# Substitutions at a nanobody interface with a Frankia DUF1918 protein

Target, a DUF1918 domain-containing protein from Frankia: MRAHPGDTLVVHRHTTRQPDRLGEIFEVRSVAGDPPFAVRWSGTGHVSFVYPGPDAEIRHRDEEACGGAG

Starting binder, a 124-residue nanobody: EVQLVESGGGLVQPGGSLRLSCAASGRTSSDYIMGWYRQAPGKGRELVAGILWDGSLRGYADSVKGRFTISRDNAKNTLYLQMNSLRPEDTAVYYCAFIDLAKSGYYELEPNYWGQGTLVTVSS

Backbone model:
């Protein structure tokens, strides 16, 4: 799973009817865009490092359809 | 097991600078992140800055970006945090932390090892 700065990380949290967790990926390790990513989470604004798992997706800011939600 | 020992904390006036050091020892994996977290009174621990083992990834909290610089001396296995233009809101206990990527699960990465902390007080 690859990302570039400016992409949105979406994490699905469905233990109850909780909304998805959204974060901005603001740093990546290389032009290849491999994880882990530096992420700023919306709502709290805190920063963490994230290795995305199967319940996460990346919404690319630019270029071709980012797989669309859905 | 990894041991982390912080040093360099202290009292400094607003606008001043401090450099924190964290000496790491013990067995380490080849794939890890080291970082600095801080805990202000009445708040939880928050990431300040982190750096991947090869230096290819650095992350900073927005509140410190442009003022703090994380770096690492591979030969000495020592992590540094250069803190410039310090403000009263930077007052906290600063913890060195180690995230072992071989032991981490998916999602938000959490440190496997923590130092004991070093107090930084920014006050006139």

The site centres on the target strand from His46 to Val50 and the loop from Tyr51 to Pro54. The binder's CDR3 runs alongside this segment, CDR2 faces the target's Glu27 to Arg29, and the framework reaches target Val47 and Arg40. Numbering is sequential along each chain and follows no antibody scheme.

All structures and effects of substitutions are inferred from computational prediction, and none is measured. Each candidate is made from, and compared with, the current lead, initially the starting design.

## CDR2 and CDR3 along the target strands

In silico, L57I in CDR2 should lower affinity for the target. Isoleucine meets the same target residues as leucine: Glu27, Val28, Arg29, Pro36 and Phe49. Binder Arg58 gains a backbone hydrogen bond to target Glu27, but binder Asp54 loses its salt bridge to Arg29. Branching nearer the backbone may suit this surface less well, although the contacts give no clear cause.

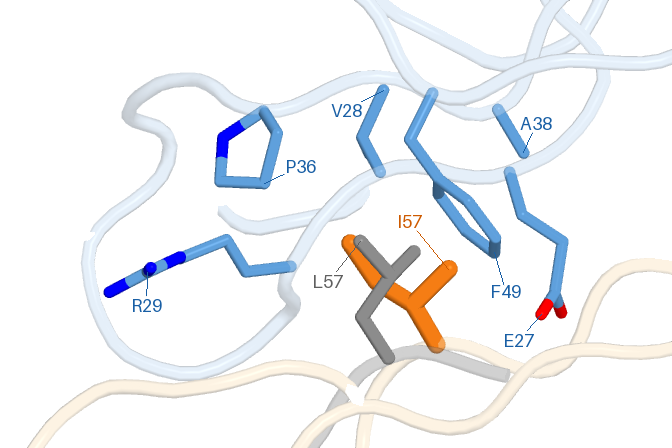
L57I beside target Glu27 to Arg29, Pro36 and Phe49, with the old side chain gray, the new one orange and the target blue. These views use one predicted model apiece and draw its polar contacts as dashes; the description keeps to bonds found in a majority of the models.

With L109V in CDR3, the binder is predicted to bind less tightly. Leu109 forms a backbone hydrogen bond with target Phe49 and rests against Phe49, Val50 and Tyr51. Valine keeps the bond but reaches only Phe49, which suggests that side-chain length matters here.

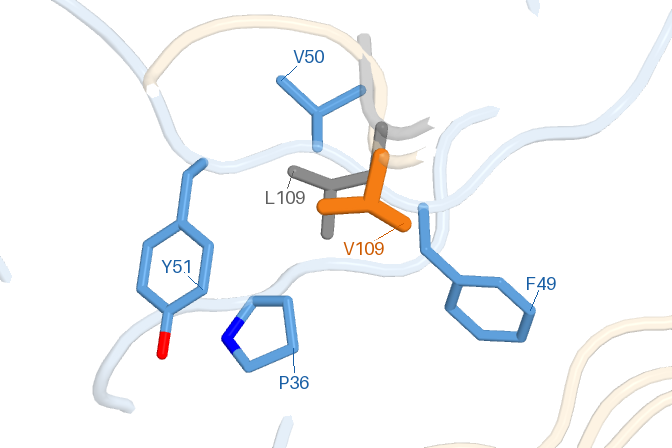
L109V with target Pro36, Phe49, Val50 and Tyr51.

The variant combining I33P in CDR1 with Y106E in CDR3 should bind less tightly than the current lead. Ile33 contacts target Phe49, and Tyr106 covers the loop from Tyr51 to Pro54. The candidate cannot be placed reliably on the target. Proline may distort the binder's backbone, or glutamate may suit the uncharged loop poorly.

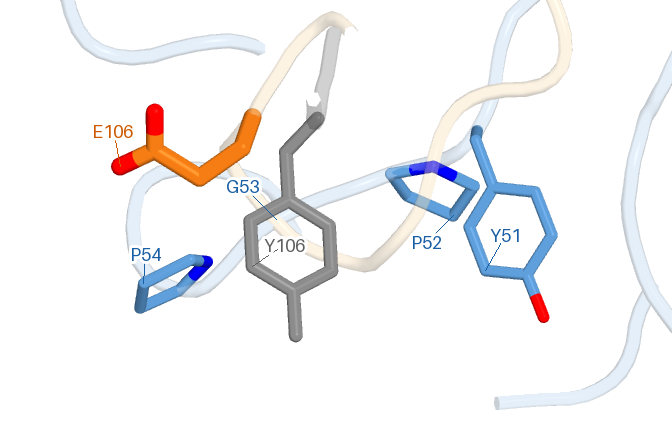
Y106E near target Tyr51 to Pro54, with the variant overlaid on the earlier design's pose.

In silico, I33L together with L109V should lower affinity. Leu33 retains the contact with target Phe49, while Val109 again falls short of Val50 and Tyr51. Since L109V alone has a similar effect, it is the likelier cause.

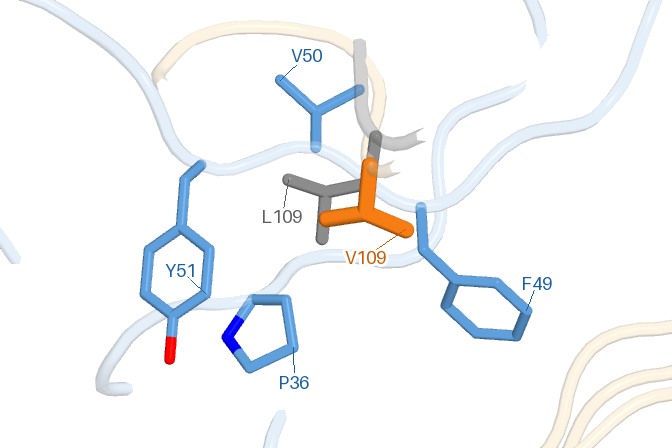
L109V in the double variant, with target Pro36, Phe49, Val50 and Tyr51.

With S56Y in CDR2 and L109A, modelled binding is weaker. Tyr56 lies against target Arg29, as serine does. Ala109 keeps only the backbone bond to Phe49, and its binder neighbours Tyr107 and Glu108 lose hydrogen bonds to target Arg21 and His46, respectively. This fits a need for bulk at 109, though S56Y may contribute.

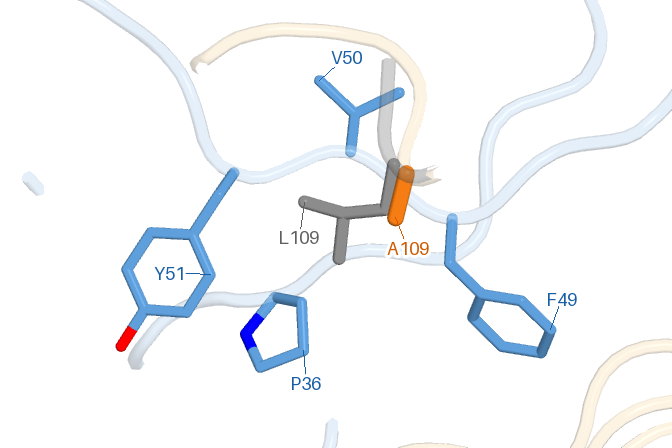
L109A with target Pro36, Phe49, Val50 and Tyr51.

The variant carrying L57V, R58S, E108L and L109V should bind far less tightly than the current lead. No dependable pose emerges. Both contacting leucines are shortened, and Arg58, which only grazes target Glu27, is replaced. Leucine at 108 also cannot reproduce glutamate's salt bridge to target Arg21 or its hydrogen bonds to His46 and Ser48. The individual costs cannot be separated.

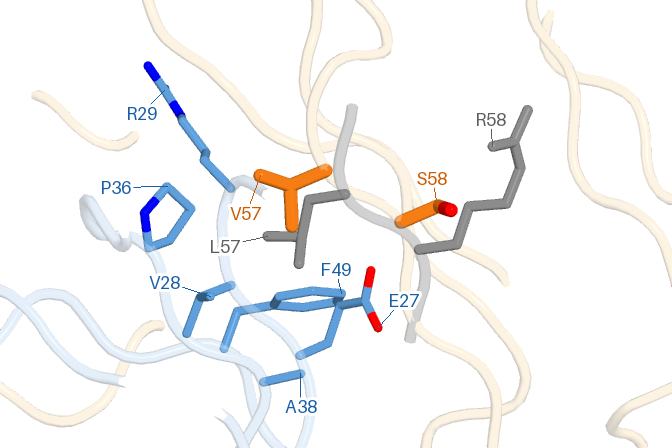
L57V and R58S with target Glu27 to Arg29, Pro36, Ala38 and Phe49.

In silico, R58N with Y107L should leave affinity essentially unchanged. Asn58 remains at the margin of the interface. Leu107 loses tyrosine's hydrogen bond to target Arg21 but keeps the Val11 contact and the backbone bond with Tyr51, so the hydroxyl seems dispensable. The lead remains the starting design.

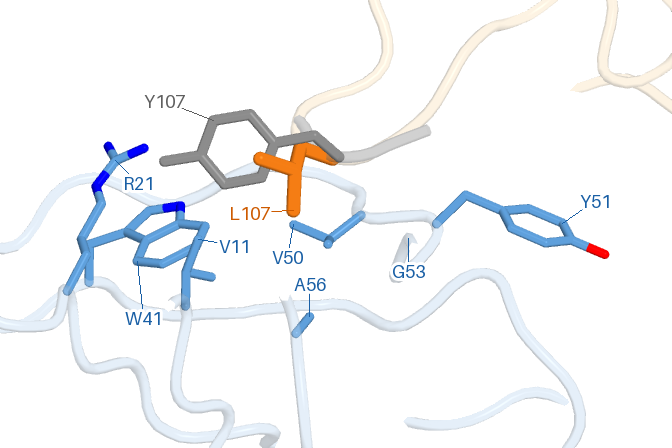
Y107L among target Val11, Arg21, Trp41, Val50, Tyr51 and Gly53.

## The surface facing Phe49

With I33T, the binder is predicted to bind far less tightly. Ile33 presents a hydrocarbon surface to target Phe49, and with threonine the complex has no well-defined pose. A smaller side chain bearing a hydroxyl probably makes a poor partner for the aromatic ring.

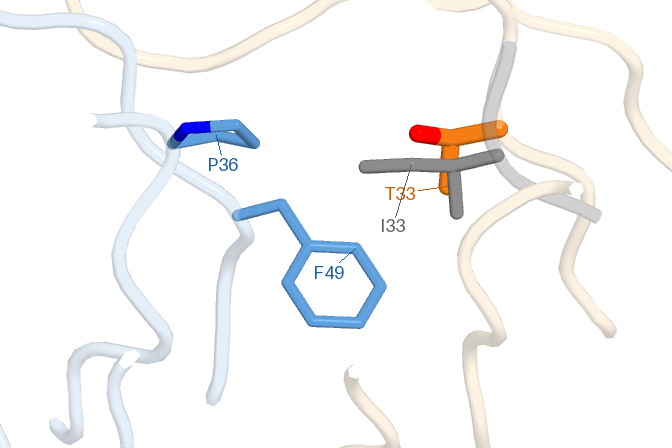
I33T with target Pro36 and Phe49.

The I33L variant should bind about as well as the current lead. Leucine preserves the contact with target Phe49. Set against threonine and proline, this suggests that position 33 needs a sizeable aliphatic side chain but allows either branching pattern.

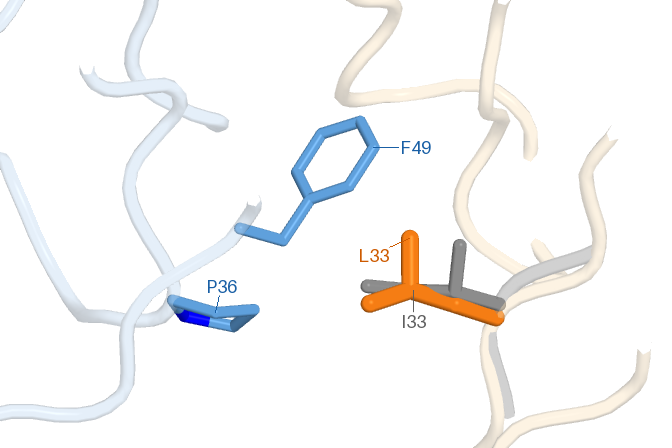
I33L with target Pro36 and Phe49.

In silico, I51T in CDR2 should not appreciably alter affinity. Both residues only skim target Phe49, which may explain why threonine is tolerated here and not at 33. Binder Asp31 replaces Asp54 as the salt-bridge partner of target Arg29. None of these substitutions is retained.

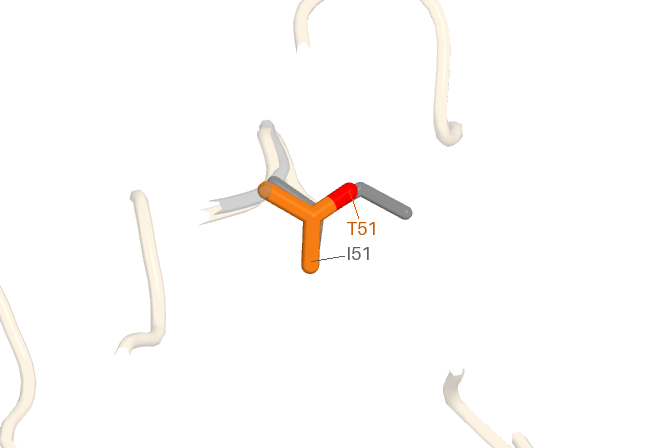
I51T, with no target residue near enough to draw.

## The Tyr51 loop and the CDR2 edge

With Y106P, the binder is expected to bind more tightly. Tyr106 covers target Tyr51 to Pro54, whereas proline makes no persistent contact. Binder Glu108 gains a hydrogen bond to target Trp41, but that bond also appears in candidates that do not improve, so the contacts do not explain the result. Proline may favour a suitable CDR3 conformation. This candidate becomes the current lead.

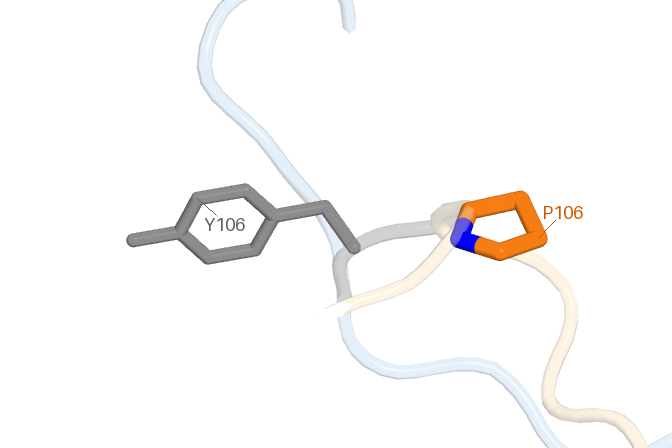
Y106P, with the old binder overlaid on the new pose and no target residue near enough to draw.

The G59A variant should bind about as well as this lead. The added methyl group turns glancing contact in CDR2 into packing against target Phe26, Glu27 and Phe49. Binder Ser56 also exchanges packing against target Arg29 for hydrogen bonds to Arg29 and the Ser30 backbone. These additions bring no clear benefit, and the substitution is not kept here.

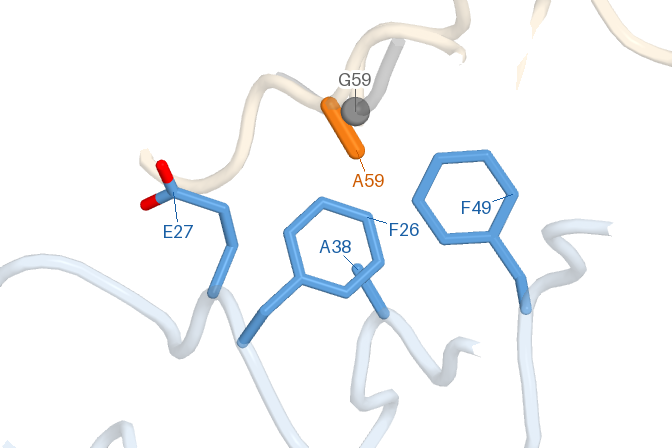
G59A with target Phe26, Glu27, Ala38 and Phe49.

In silico, G59A combined with K103L, P106Y and Y107G should raise affinity. Ala59 meets target Phe26 and Phe49, the restored Tyr106 again covers Tyr51 to Pro54, and position 103 stays clear of the target. Gly107 gives up tyrosine's contacts with target Val11, Trp41, Val50 and Arg21, keeping only the backbone bond with Tyr51. Glycine might ease that backbone pairing. G59A alone is neutral, but no single substitution can be credited, and all four pass into the new lead.

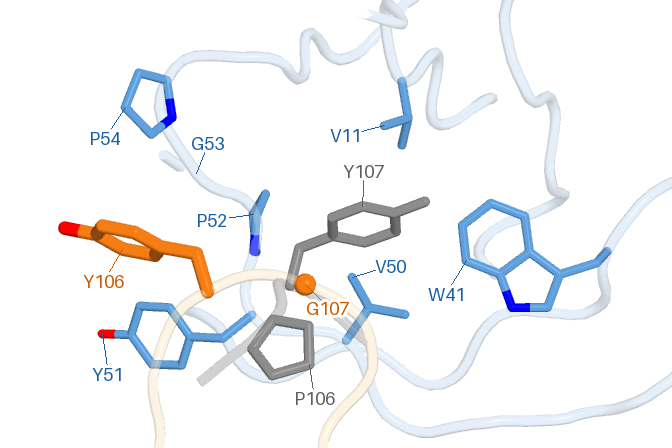
Y107G and P106Y with target Val11, Trp41 and Val50 to Pro54.

With W53H in CDR2 and G105P in CDR3, predicted binding is about as tight as before. Neither residue at 53 engages the target consistently, and Pro105 loses only glycine's marginal contact with target Tyr51. Little changes at the interface, and the lead stands.

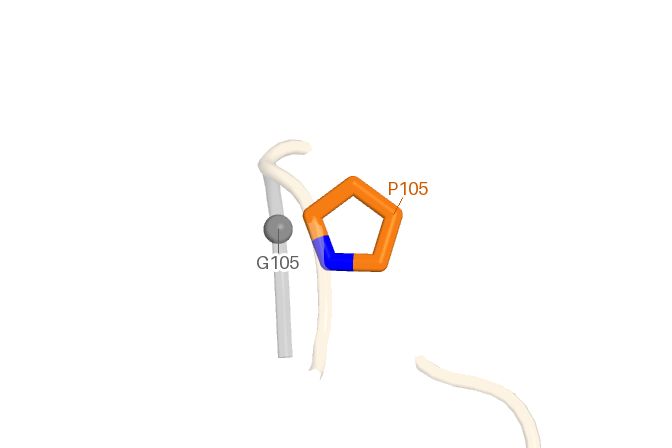
G105P, with no target residue near enough to draw.

The variant with G50K and S56R, both in CDR2, should bind far less tightly than the current lead. Lys50 presses against target Phe49, which glycine only brushes, and binder Leu47 loses its contact with that ring. Arg56 lacks serine's backbone bond with target Ser30 and sits loosely near Arg29, whose salt bridge shifts from binder Asp54 to Asp31. Crowding at Phe49 and like-charge repulsion at Arg29 are both plausible causes.

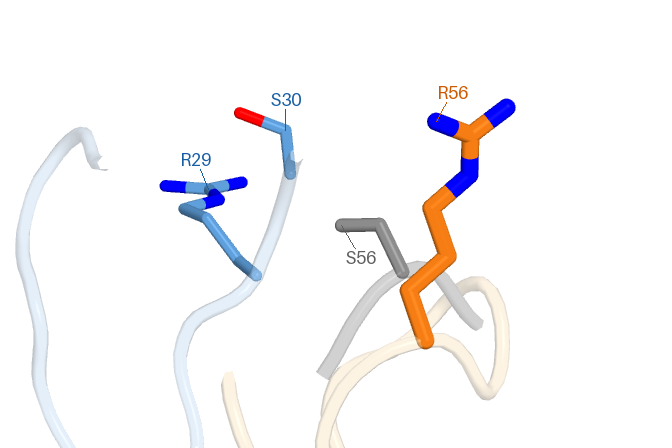
S56R with target Arg29 and Ser30.

In silico, G105P with Y106L should raise affinity. Pro105 makes no lasting contact, and Leu106 touches target Tyr51 and Gly53 while giving up Pro52 and Pro54. G105P is neutral alongside W53H, which points tentatively to Y106L or to the pairing. As with Y106P, the gain accompanies a smaller footprint, so loop conformation may matter more than coverage. Both substitutions are carried forward.

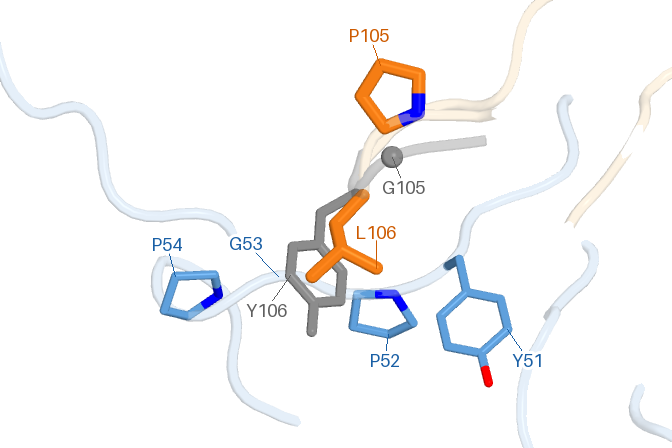
Y106L and G105P with target Tyr51 to Pro54.

With A102S in CDR3, the binder is modelled to bind about as tightly. Neither alanine nor serine holds a contact with the target. Binder Ile33 loses contact with target Pro36, and Leu106 and Leu109 with Tyr51, without evident cost. The substitution is not adopted.

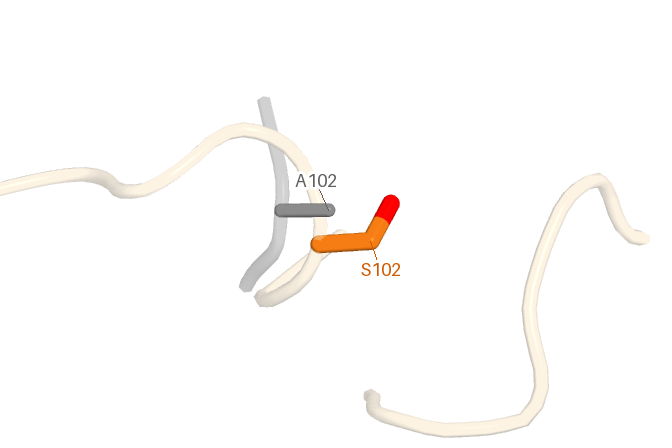
A102S, with no target residue near enough to draw.

## The complete interface

The best design carries G59A, K103L, G105P, Y106L and Y107G. It is predicted to bind far more tightly than the starting nanobody, with moderate confidence in the modelled interface.

Final binder: EVQLVESGGGLVQPGGSLRLSCAASGRTSSDYIMGWYRQAPGKGRELVAGILWDGSLRAYADSVKGRFTISRDNAKNTLYLQMNSLRPEDTAVYYCAFIDLALSPLGELEPNYWGQGTLVTVSS

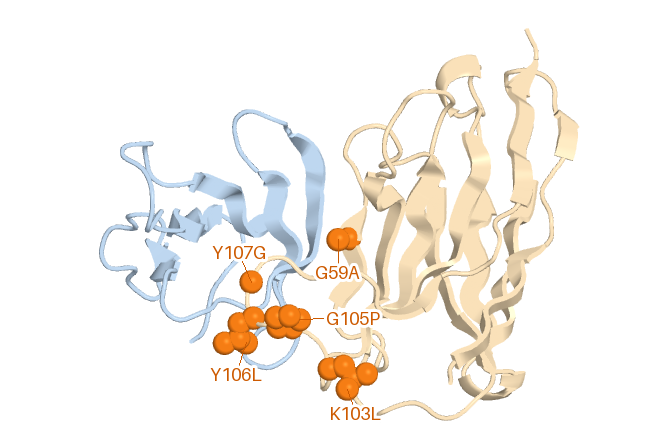
The final complex, with the target pale blue, the binder pale orange and the side chains that differ from the start as orange spheres.

The predictions favour a hydrophobic surround for target Phe49, supplied by binder Ile33, Leu47, Leu57, Ala59 and Leu109. Position 33 accepts isoleucine or leucine, while 57 and 109 do best with leucine among the residues tried. Binder positions 107 and 109 form backbone bonds with target Tyr51 and Phe49, and 107 needs no side chain to do so. The preceding loop accommodates proline and leucine and need not cover the target's Tyr51 to Pro54 fully.

Acidic binder residues meet the target's arginines: Asp54 with Arg29, Asp62 with Arg40, and Glu108 with Arg21. Glu108 also hydrogen-bonds to target Trp41, His46 and Ser48, and Ser56 to Arg29 and Ser30, though none of these polar positions is tested alone. The predictions argue against threonine at 33, isoleucine at 57, a shorter side chain at 109, and the pairing of long, positively charged residues at 50 and 56.